# A nanobody against a bacterial ribosomal subunit interface protein

Our target is a bacterial ribosomal subunit interface protein: MQIQINTDNSLQGQENLADAVEREIHAVLGRFSDRITRIEVHLGDTNGAKHGGDDKRCLIEVRLAGRKPETVTEQAESVGLALGGAARKMARLLETAVGKTESAKGGETIRRTDQFG

Our starting nanobody, numbered sequentially along its chain, is: QWQLVESGGGLVQAGGSLRLSCTASGRTISKNRMGWYRQTAGNEREWVAFIYPDGSTVYADSVKGRFTISRDNAKNTVYLQMNSLKPEDTAVYYCAARRRRKGTITINDASLSWGQGTPVTVSS

Here is the predicted structure of the unmutated complex.
């Protein structure tokens, strides 16, 4: 599983940001790692911050082996919230997408993480 | 240049415990993401656990609650405490290091520094 992280100039130079992104992606999406070939994470500010409170955005694109990419976006008041929200949206998408292709393995597409054990 | 040496692997009964060690030389572990991966025959290496410079950790779902990654910065050593081992945990375990990055970053296994691996066999 390859992760590419892209930020706006406003967020560049934050060394701990890459660690936070990697940690969140592994925490939330790591259970899909055997099916994911690539993840792209884009973080930035919304233009002009006209919303006042939700001026951070996160876009996550996931490439699954043999399937079209999935994409989600989230806006929030902080980078951490935008990242966490986008990762959880992606997890819900992947549960549905992966479950449809694995119906022979375990029935319903939305299962607890201990389905294999 | 990083040099990473794993130790502590071996044969253990299911339900047993092992502690893996990874001693680094050439660079300090405290400023770098350190991690454990494992590989079974015919498969790609899979991530197991990471520890970050700030001390935060992340675990693969298959090991969460059973494995604990930790470090001793004075000894420049990372540990993986493996409890409640299952036959599915049988693999060669690798220590890996990733340097801090700035700006646009690609995170993949090809950019890591690796140890030689320590085999773990869990018998039923």
């Amino acid at each position: 599983m390859q992760i590419q992280i892209n930020t706006d100039n406003s967020l560049q130079g934050q060394e701990n940001l890459a660690d936070a992104v990697e940690r969140e992606i592994h925490a939330v999406l790591g259970r899909f790692s055997d099916r994911i070939t690539r993840i792209e994470v884009h973080l930035g500010d919304t233009n002009g911050a006209k919303h006042g409170g939700d001026d951070k955005r996160c876009l996550i694109e996931v490439r699954l082996a043999g399937r079209k990419p999935e994409t989600v976006t989230e806006q929030a008041e902080s980078v951490g919230l935008a990242l966490g929200g986008a990762a959880r949206k992606m997890a819900r998408l992947l549960e549905t997408a992966v479950g449809k292709t694995e119906s022979a393995k375990g029935g319903e597409t939305i299962r607890r993480t201990d389905q294999f054990g | 240049q990083w040099q990473l040496v794993e130790s502590g692997g071996g044969l253990v009964q299911a339900g047993g415990s092992l502690r893996l060690s990874c001693t680094a030389s050439g660079r300090t572990i405290s400023k770098n993401r350190m991690g454990w991966y494992r590989q079974t025959a015919g498969n790609e290496r899979e991530w197991v656990a990471f520890i970050y410079p700030d001390g935060s950790t992340v675990y693969a779902d298959s090991v969460k609650g059973r494995f604990t990654i930790s470090r001793d910065n004075a000894k420049n050593t990372v540990y993986l405490q493996m409890n409640s081992l299952k036959p599915e945990d049988t693999a060669v375990y690798y220590c890996a290091a990733r340097r801090r990055r700035k700006g646009t970053i690609t995170i993949n296994d090809a950019s890591l520094s690796w140890g030689q691996g320590t085999p773990v066999t869990v018998s039923s």

All the structures and effects we discuss come from a prediction model, and real binding may differ.

## The CDR3 strand and its surroundings

We begin with I to L at position 107, in the binder's CDR3, a substitution that is expected to help. The isoleucine makes a backbone hydrogen bond with I3, on a target strand, and rests against target I3 and E22. Leucine keeps all of that and also reaches target I5, while binder F50 gains contact with E22. Moving the branch one carbon outward probably gives a better fit between the target's strand and helix. This variant becomes the reference, the best design so far, on which we build and against which we compare.

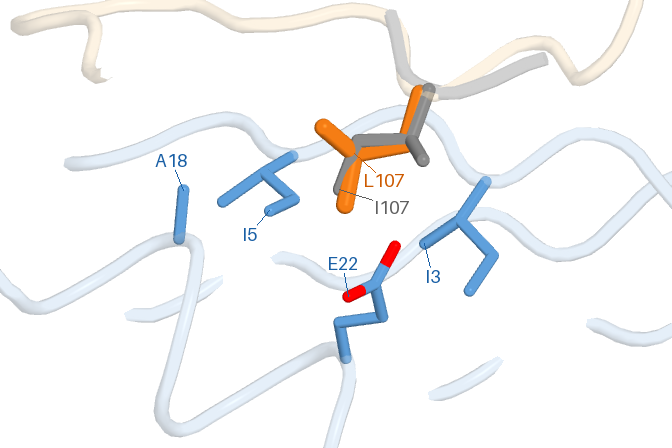
I to L at position 107 near target I3, I5, A18 and E22, with the old side chain gray, the new one orange and target residues blue. These views use one predicted model apiece and draw its polar contacts as dashes; the text follows the consensus of the predictions, so the two can differ.

Now take T to S at position 106 together with L to V at position 107. The calculation strongly disfavors the pair. In the reference, binder T106 lies against target Q2 and hydrogen bonds to Q4, while L107 sits between strand and helix. The variant has no reliable placement on the target. Each side chain loses a carbon, so lost packing is a plausible cause, though we cannot divide the blame.

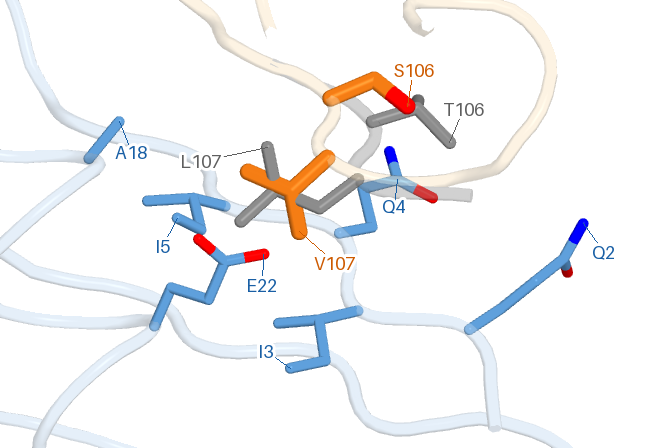
T to S at position 106 and L to V at position 107, with target Q2, I3, Q4, I5, A18 and E22.

Next come S to R at position 56, in CDR2, and R to W at position 100, in CDR3. Together they are predicted to destabilize the complex severely. Binder S56 hydrogen bonds to target R23, and binder R100 forms a salt bridge with target E15. We have no trustworthy new contacts, but chemistry suggests trouble at both sites: one substitution brings positive charges together, and the other removes an acid's partner.

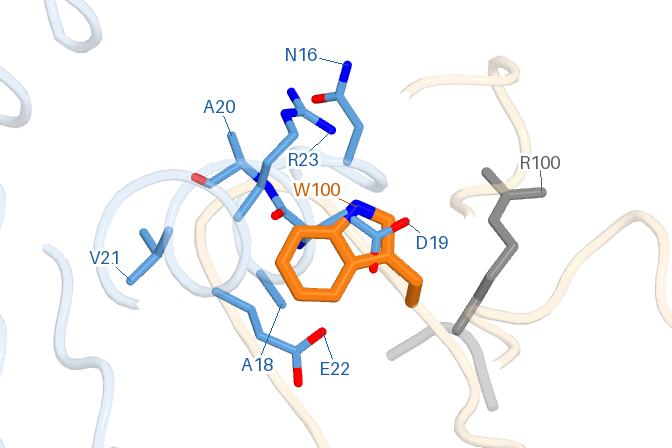
R to W at position 100, laid onto the reference pose, with target residues including N16, D19, E22 and R23.

What about K to R at position 102 with L to N at position 107? This is expected to hurt a great deal. Binder K102 forms a salt bridge with target E15, which arginine could in principle preserve. Asparagine, however, puts a polar amide where leucine meets target I3 and I5. That makes it the likelier culprit, but the substitutions come together and the resulting pose is uncertain.

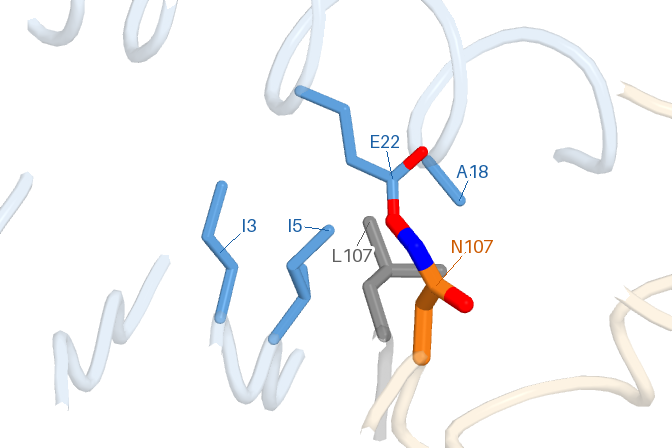
L to N at position 107, beside target I3, I5, A18 and E22.

A single substitution, D to G at position 109, is strongly disfavored by the calculation. Binder D109 only grazes target M1, yet with glycine the model cannot place the nanobody with confidence. The contacts do not explain this. Perhaps glycine makes CDR3 too flexible to hold its shape.

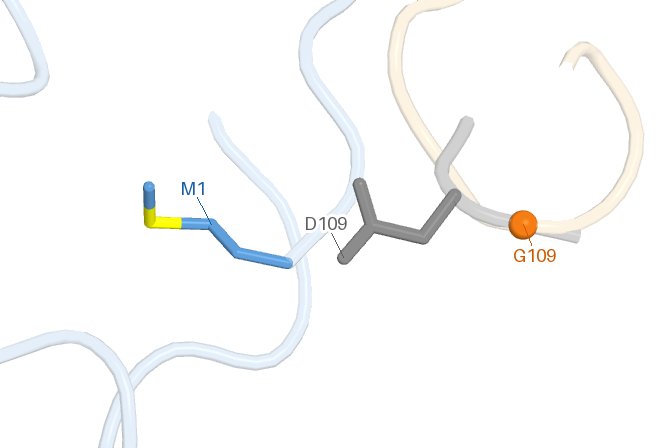
D to G at position 109, laid onto the reference pose, with target M1.

We turn to R to H at position 101 and N to S at position 108, which together are predicted to stabilize the complex. Binder R101 brushes target E15, and histidine lies just as lightly against Q14, E15 and A18. Serine keeps only a trace of the asparagine's contact with target Q2. No obvious new interaction accounts for the gain, and neither substitution can claim it alone. Both enter the reference.

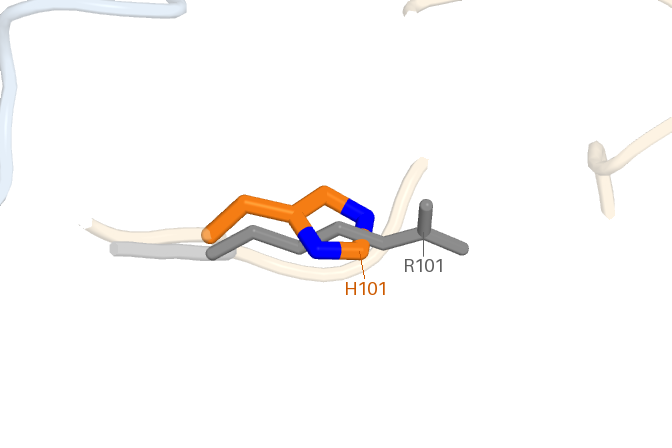
R to H at position 101, with no target residue close enough to be drawn.

## Around E22 on the target helix

Consider R to H at position 98, in CDR3. It is expected to hurt badly. The arginine forms salt bridges with target D19 and E22, about a helical turn apart. Histidine is shorter and mostly uncharged at neutral pH, so it probably cannot serve this acidic patch, and no dependable pose emerges.

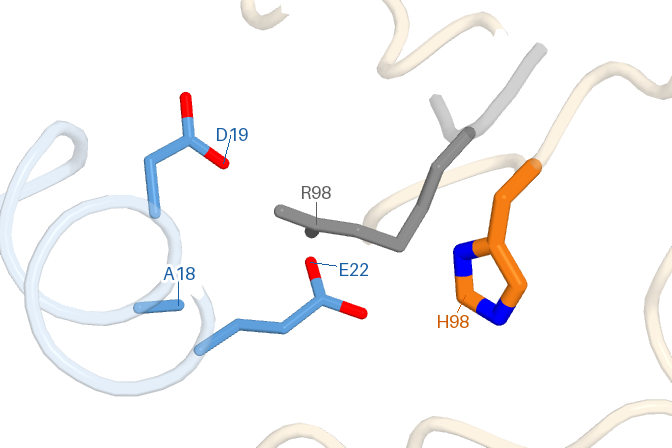
R to H at position 98, with target A18, D19 and E22.

Over in CDR2, Y to N at position 52 is predicted to destabilize the complex greatly. The tyrosine lies across target D19, E22 and R23, with hydrogen bonds to E22 and to the backbone of R23. With asparagine, the binding arrangement is unresolved. An amide can still make hydrogen bonds, but it presumably lacks the ring's reach and broad surface.

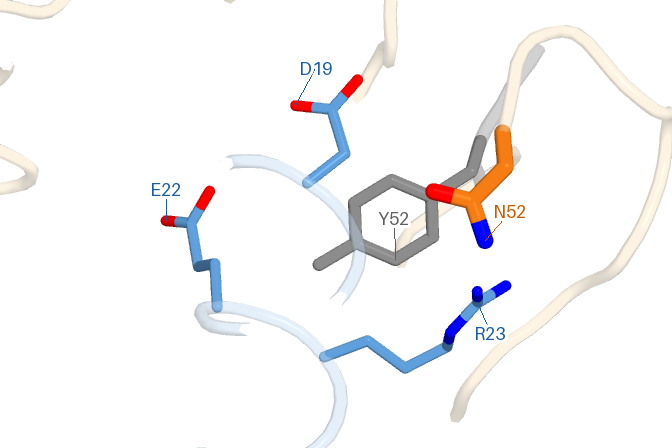
Y to N at position 52, with target D19, E22 and R23.

In CDR1 we have R to V at position 33, and the calculation disfavors it by a wide margin. The arginine presses against target E22 and forms a salt bridge with it, whereas valine only skims D19 and E22. As at position 98, we can infer that this acidic face calls for a long, positively charged partner.

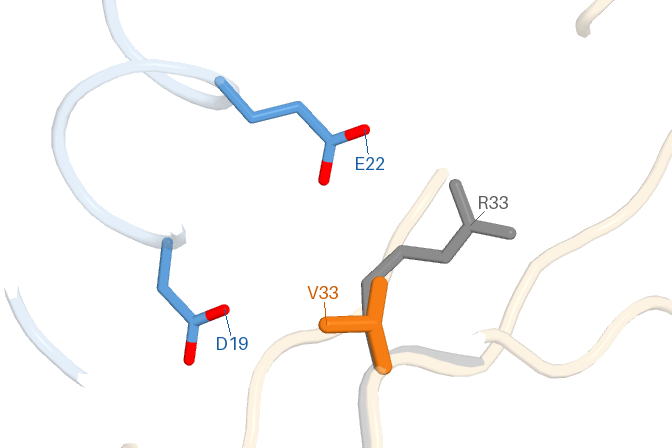
R to V at position 33, with the old binder laid onto the new pose near target D19 and E22.

The next variant combines F to Y at position 50, in CDR2, with L to I at position 107. It is expected to hurt severely. Binder F50 sits against target E22 and H26, and L107 against I3, I5 and E22; their replacements cannot be reliably located. We have already seen isoleucine rank below leucine. The added hydroxyl at position 50 may cost something too, but this variant does not isolate it.

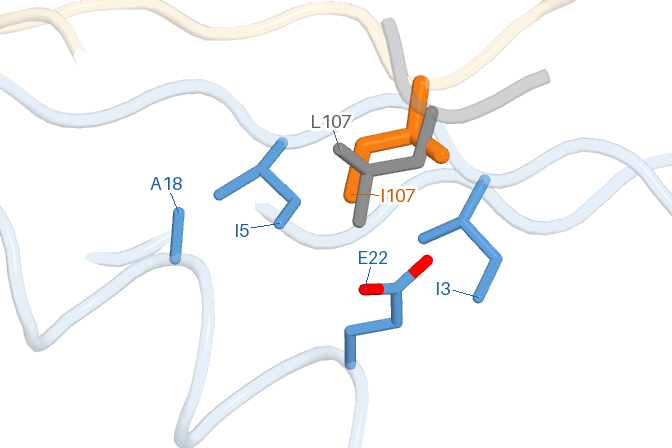
L to I at position 107, among target I3, I5, A18 and E22.

Suppose we make Y to Q at position 52. The calculation strongly disfavors it and gives no convincing pose. Glutamine reaches farther than asparagine, yet apparently cannot replace the tyrosine's packing and hydrogen bonds along target D19, E22 and R23. Taken together, the two amides suggest that the flat ring matters here.

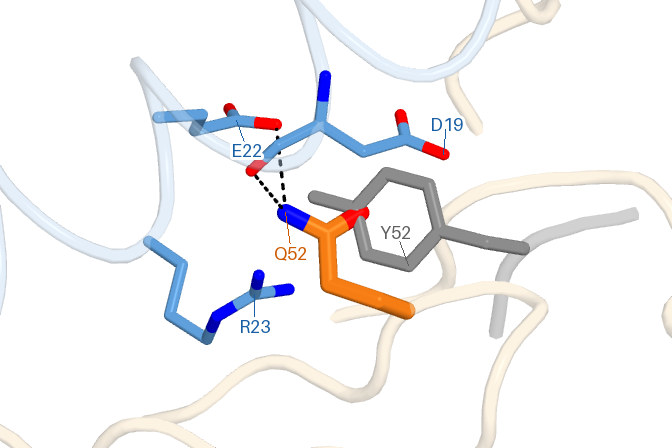
Y to Q at position 52, beside target D19, E22 and R23.

With Y to K at position 52 and L to Y at position 107, the complex is predicted to be heavily destabilized. Lysine might seem suited to target D19 and E22, but it gives up the ring and would sit near the positive R23. Tyrosine may be too bulky for leucine's place against target I3 and I5. The variant's position is too uncertain to check either idea, and both could contribute.

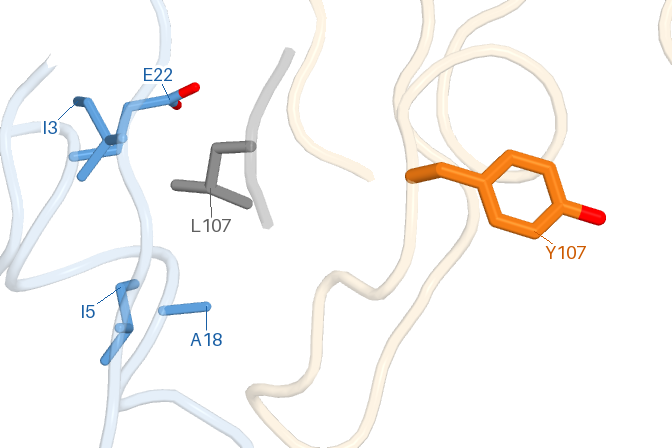
L to Y at position 107, laid onto the reference pose, with target I3, I5, A18 and E22.

## The rim of the interface

Now we pair N to A at position 32, in CDR1, with D to E at position 109. This variant is favored by the calculation. Position 32 has no consistent target contact before or after, and glutamate, like aspartate, only grazes target M1. The differences appear elsewhere: binder G103 gains a backbone hydrogen bond with target Q12, binder V58 settles against target R23, and binder I105 loses its packing against target A18. The loops may be adjusting indirectly, though we cannot say through which substitution. We carry both into the reference.

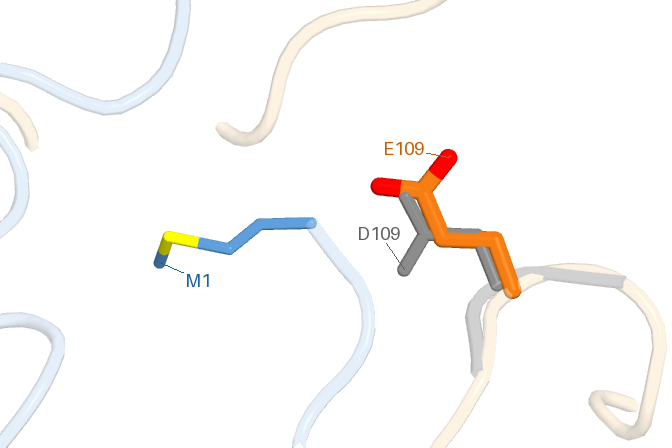
D to E at position 109, near target M1.

Staying in CDR3, G to Y at position 103 is expected to hurt. Glycine's backbone hydrogen bond with target Q12 gives way to faint contact with Q12 and G13. Binder I105 also loses its packing against target I5, although binder L107 picks up packing against target I3. Glycine probably allows a close approach to this target loop that a large side chain prevents.

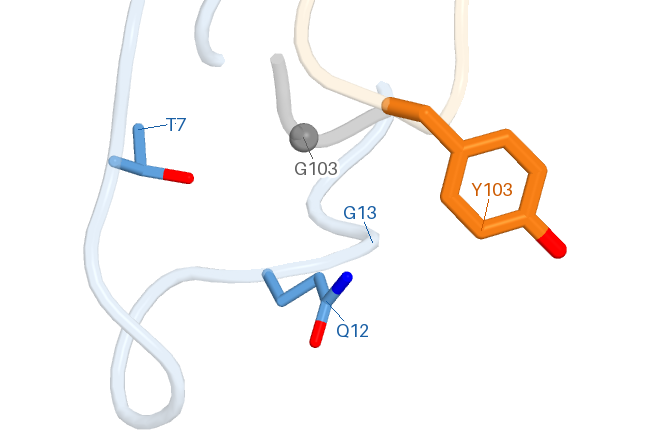
G to Y at position 103, with target T7, Q12 and G13.

Nearby, H to L at position 101 is predicted to destabilize the complex. Both residues make only glancing contact with target Q14, E15 and A18, and binder L107 even gains packing against target I3, so the contacts leave the result unexplained. A hydrophobic side chain may be less comfortable at this largely polar edge.

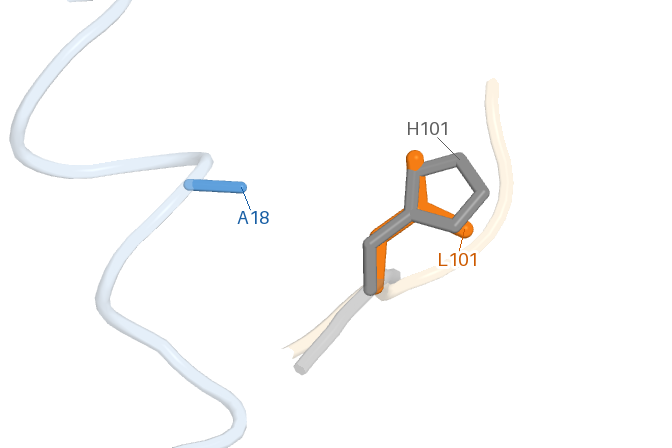
H to L at position 101, near target A18.

## CDR2 and the surface around target H26

Here is F to Y at position 50, this time with S to D at position 111, in CDR3. The calculation disfavors the combination heavily. Tyrosine keeps the contacts with target E22 and H26 and adds a hydrogen bond to H26, but binder T106 loses its hydrogen bond to target Q4. Position 111 makes no lasting target contact in either form. Notice that a new hydrogen bond does not guarantee a better design. Both variants carrying Y50 fare poorly, which casts suspicion on it, but it never appears alone.

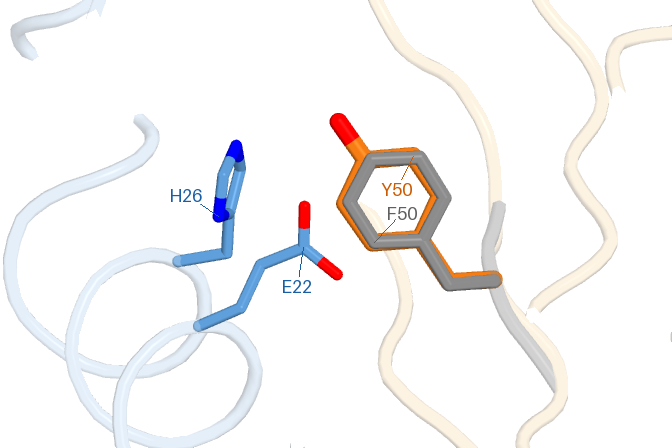
F to Y at position 50, with target E22 and H26.

Then we have V to W at position 58 with H to N at position 101, a pair expected to hurt greatly. Binder V58 nestles against target R23, H26 and A27, while H101 makes only light contact around target E15. The model finds no assured placement for the variant. Tryptophan may be too large to fit against the helix, though asparagine could share the responsibility.

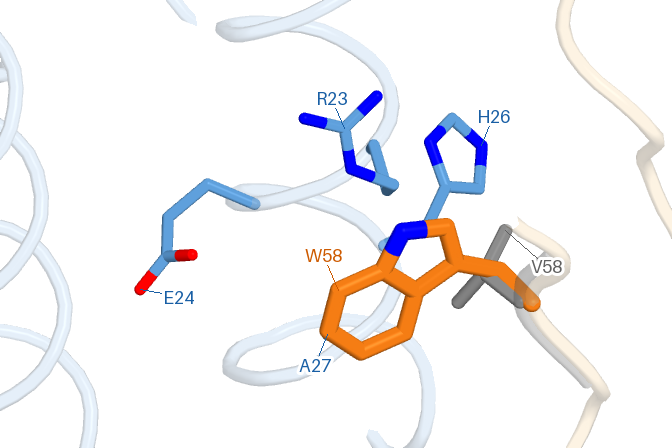
V to W at position 58, laid onto the reference pose, with target R23, E24, H26 and A27.

## The interface as a whole

The best design in the series is: QWQLVESGGGLVQAGGSLRLSCTASGRTISKARMGWYRQTAGNEREWVAFIYPDGSTVYADSVKGRFTISRDNAKNTVYLQMNSLKPEDTAVYYCAARRRHKGTITLSEASLSWGQGTPVTVSS

It differs from the start by N to A at position 32, R to H at position 101, I to L at position 107, N to S at position 108 and D to E at position 109. The calculation strongly favors it over the starting nanobody, and its interface is predicted with confidence.

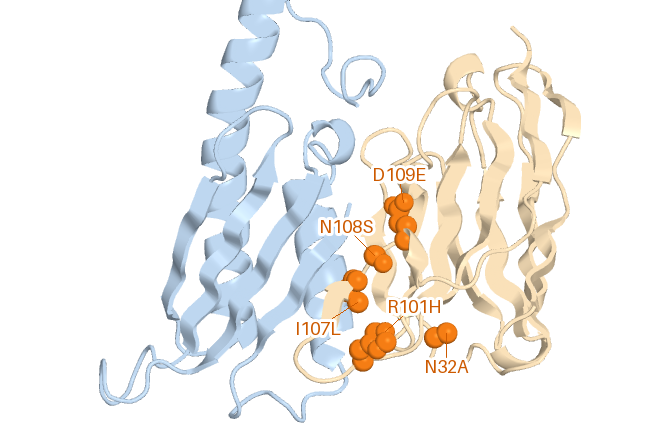
The whole final complex, with the target pale blue, the binder pale orange and side chains that differ from the start as orange spheres.

So what does this target want? Along its strand, the predictions favor a CDR3 that pairs backbone to backbone, binder I105 with target I5 and binder L107 with target I3, supported by packing and hydrogen bonds from binder T104 and T106. Leucine is the preferred residue among those tried at position 107, where it ends up against target I5, A18 and E22. Glycine at position 103 suits the approach to target Q12.

Along the helix, the predictions favor binder arginines facing the acids: R33 with target E22, R98 with D19 and E22, and R100, in the final design, with D19. They also favor tyrosine at position 52. Binder W47, F50 and V58 supply hydrophobic surface around target H26, and the small, polar S56 meets target R23, although no variant tests these positions alone.

The calculation disfavors giving up the arginine at position 33 or 98, losing the ring at 52, and placing tyrosine at 103, leucine at 101 or glycine at 109, where the favored designs keep an acid. With less certainty, because they come in pairs, it also argues against a hydroxyl at 50, a positive charge at 56, bulk at 58, and a smaller, polar or aromatic residue at 107.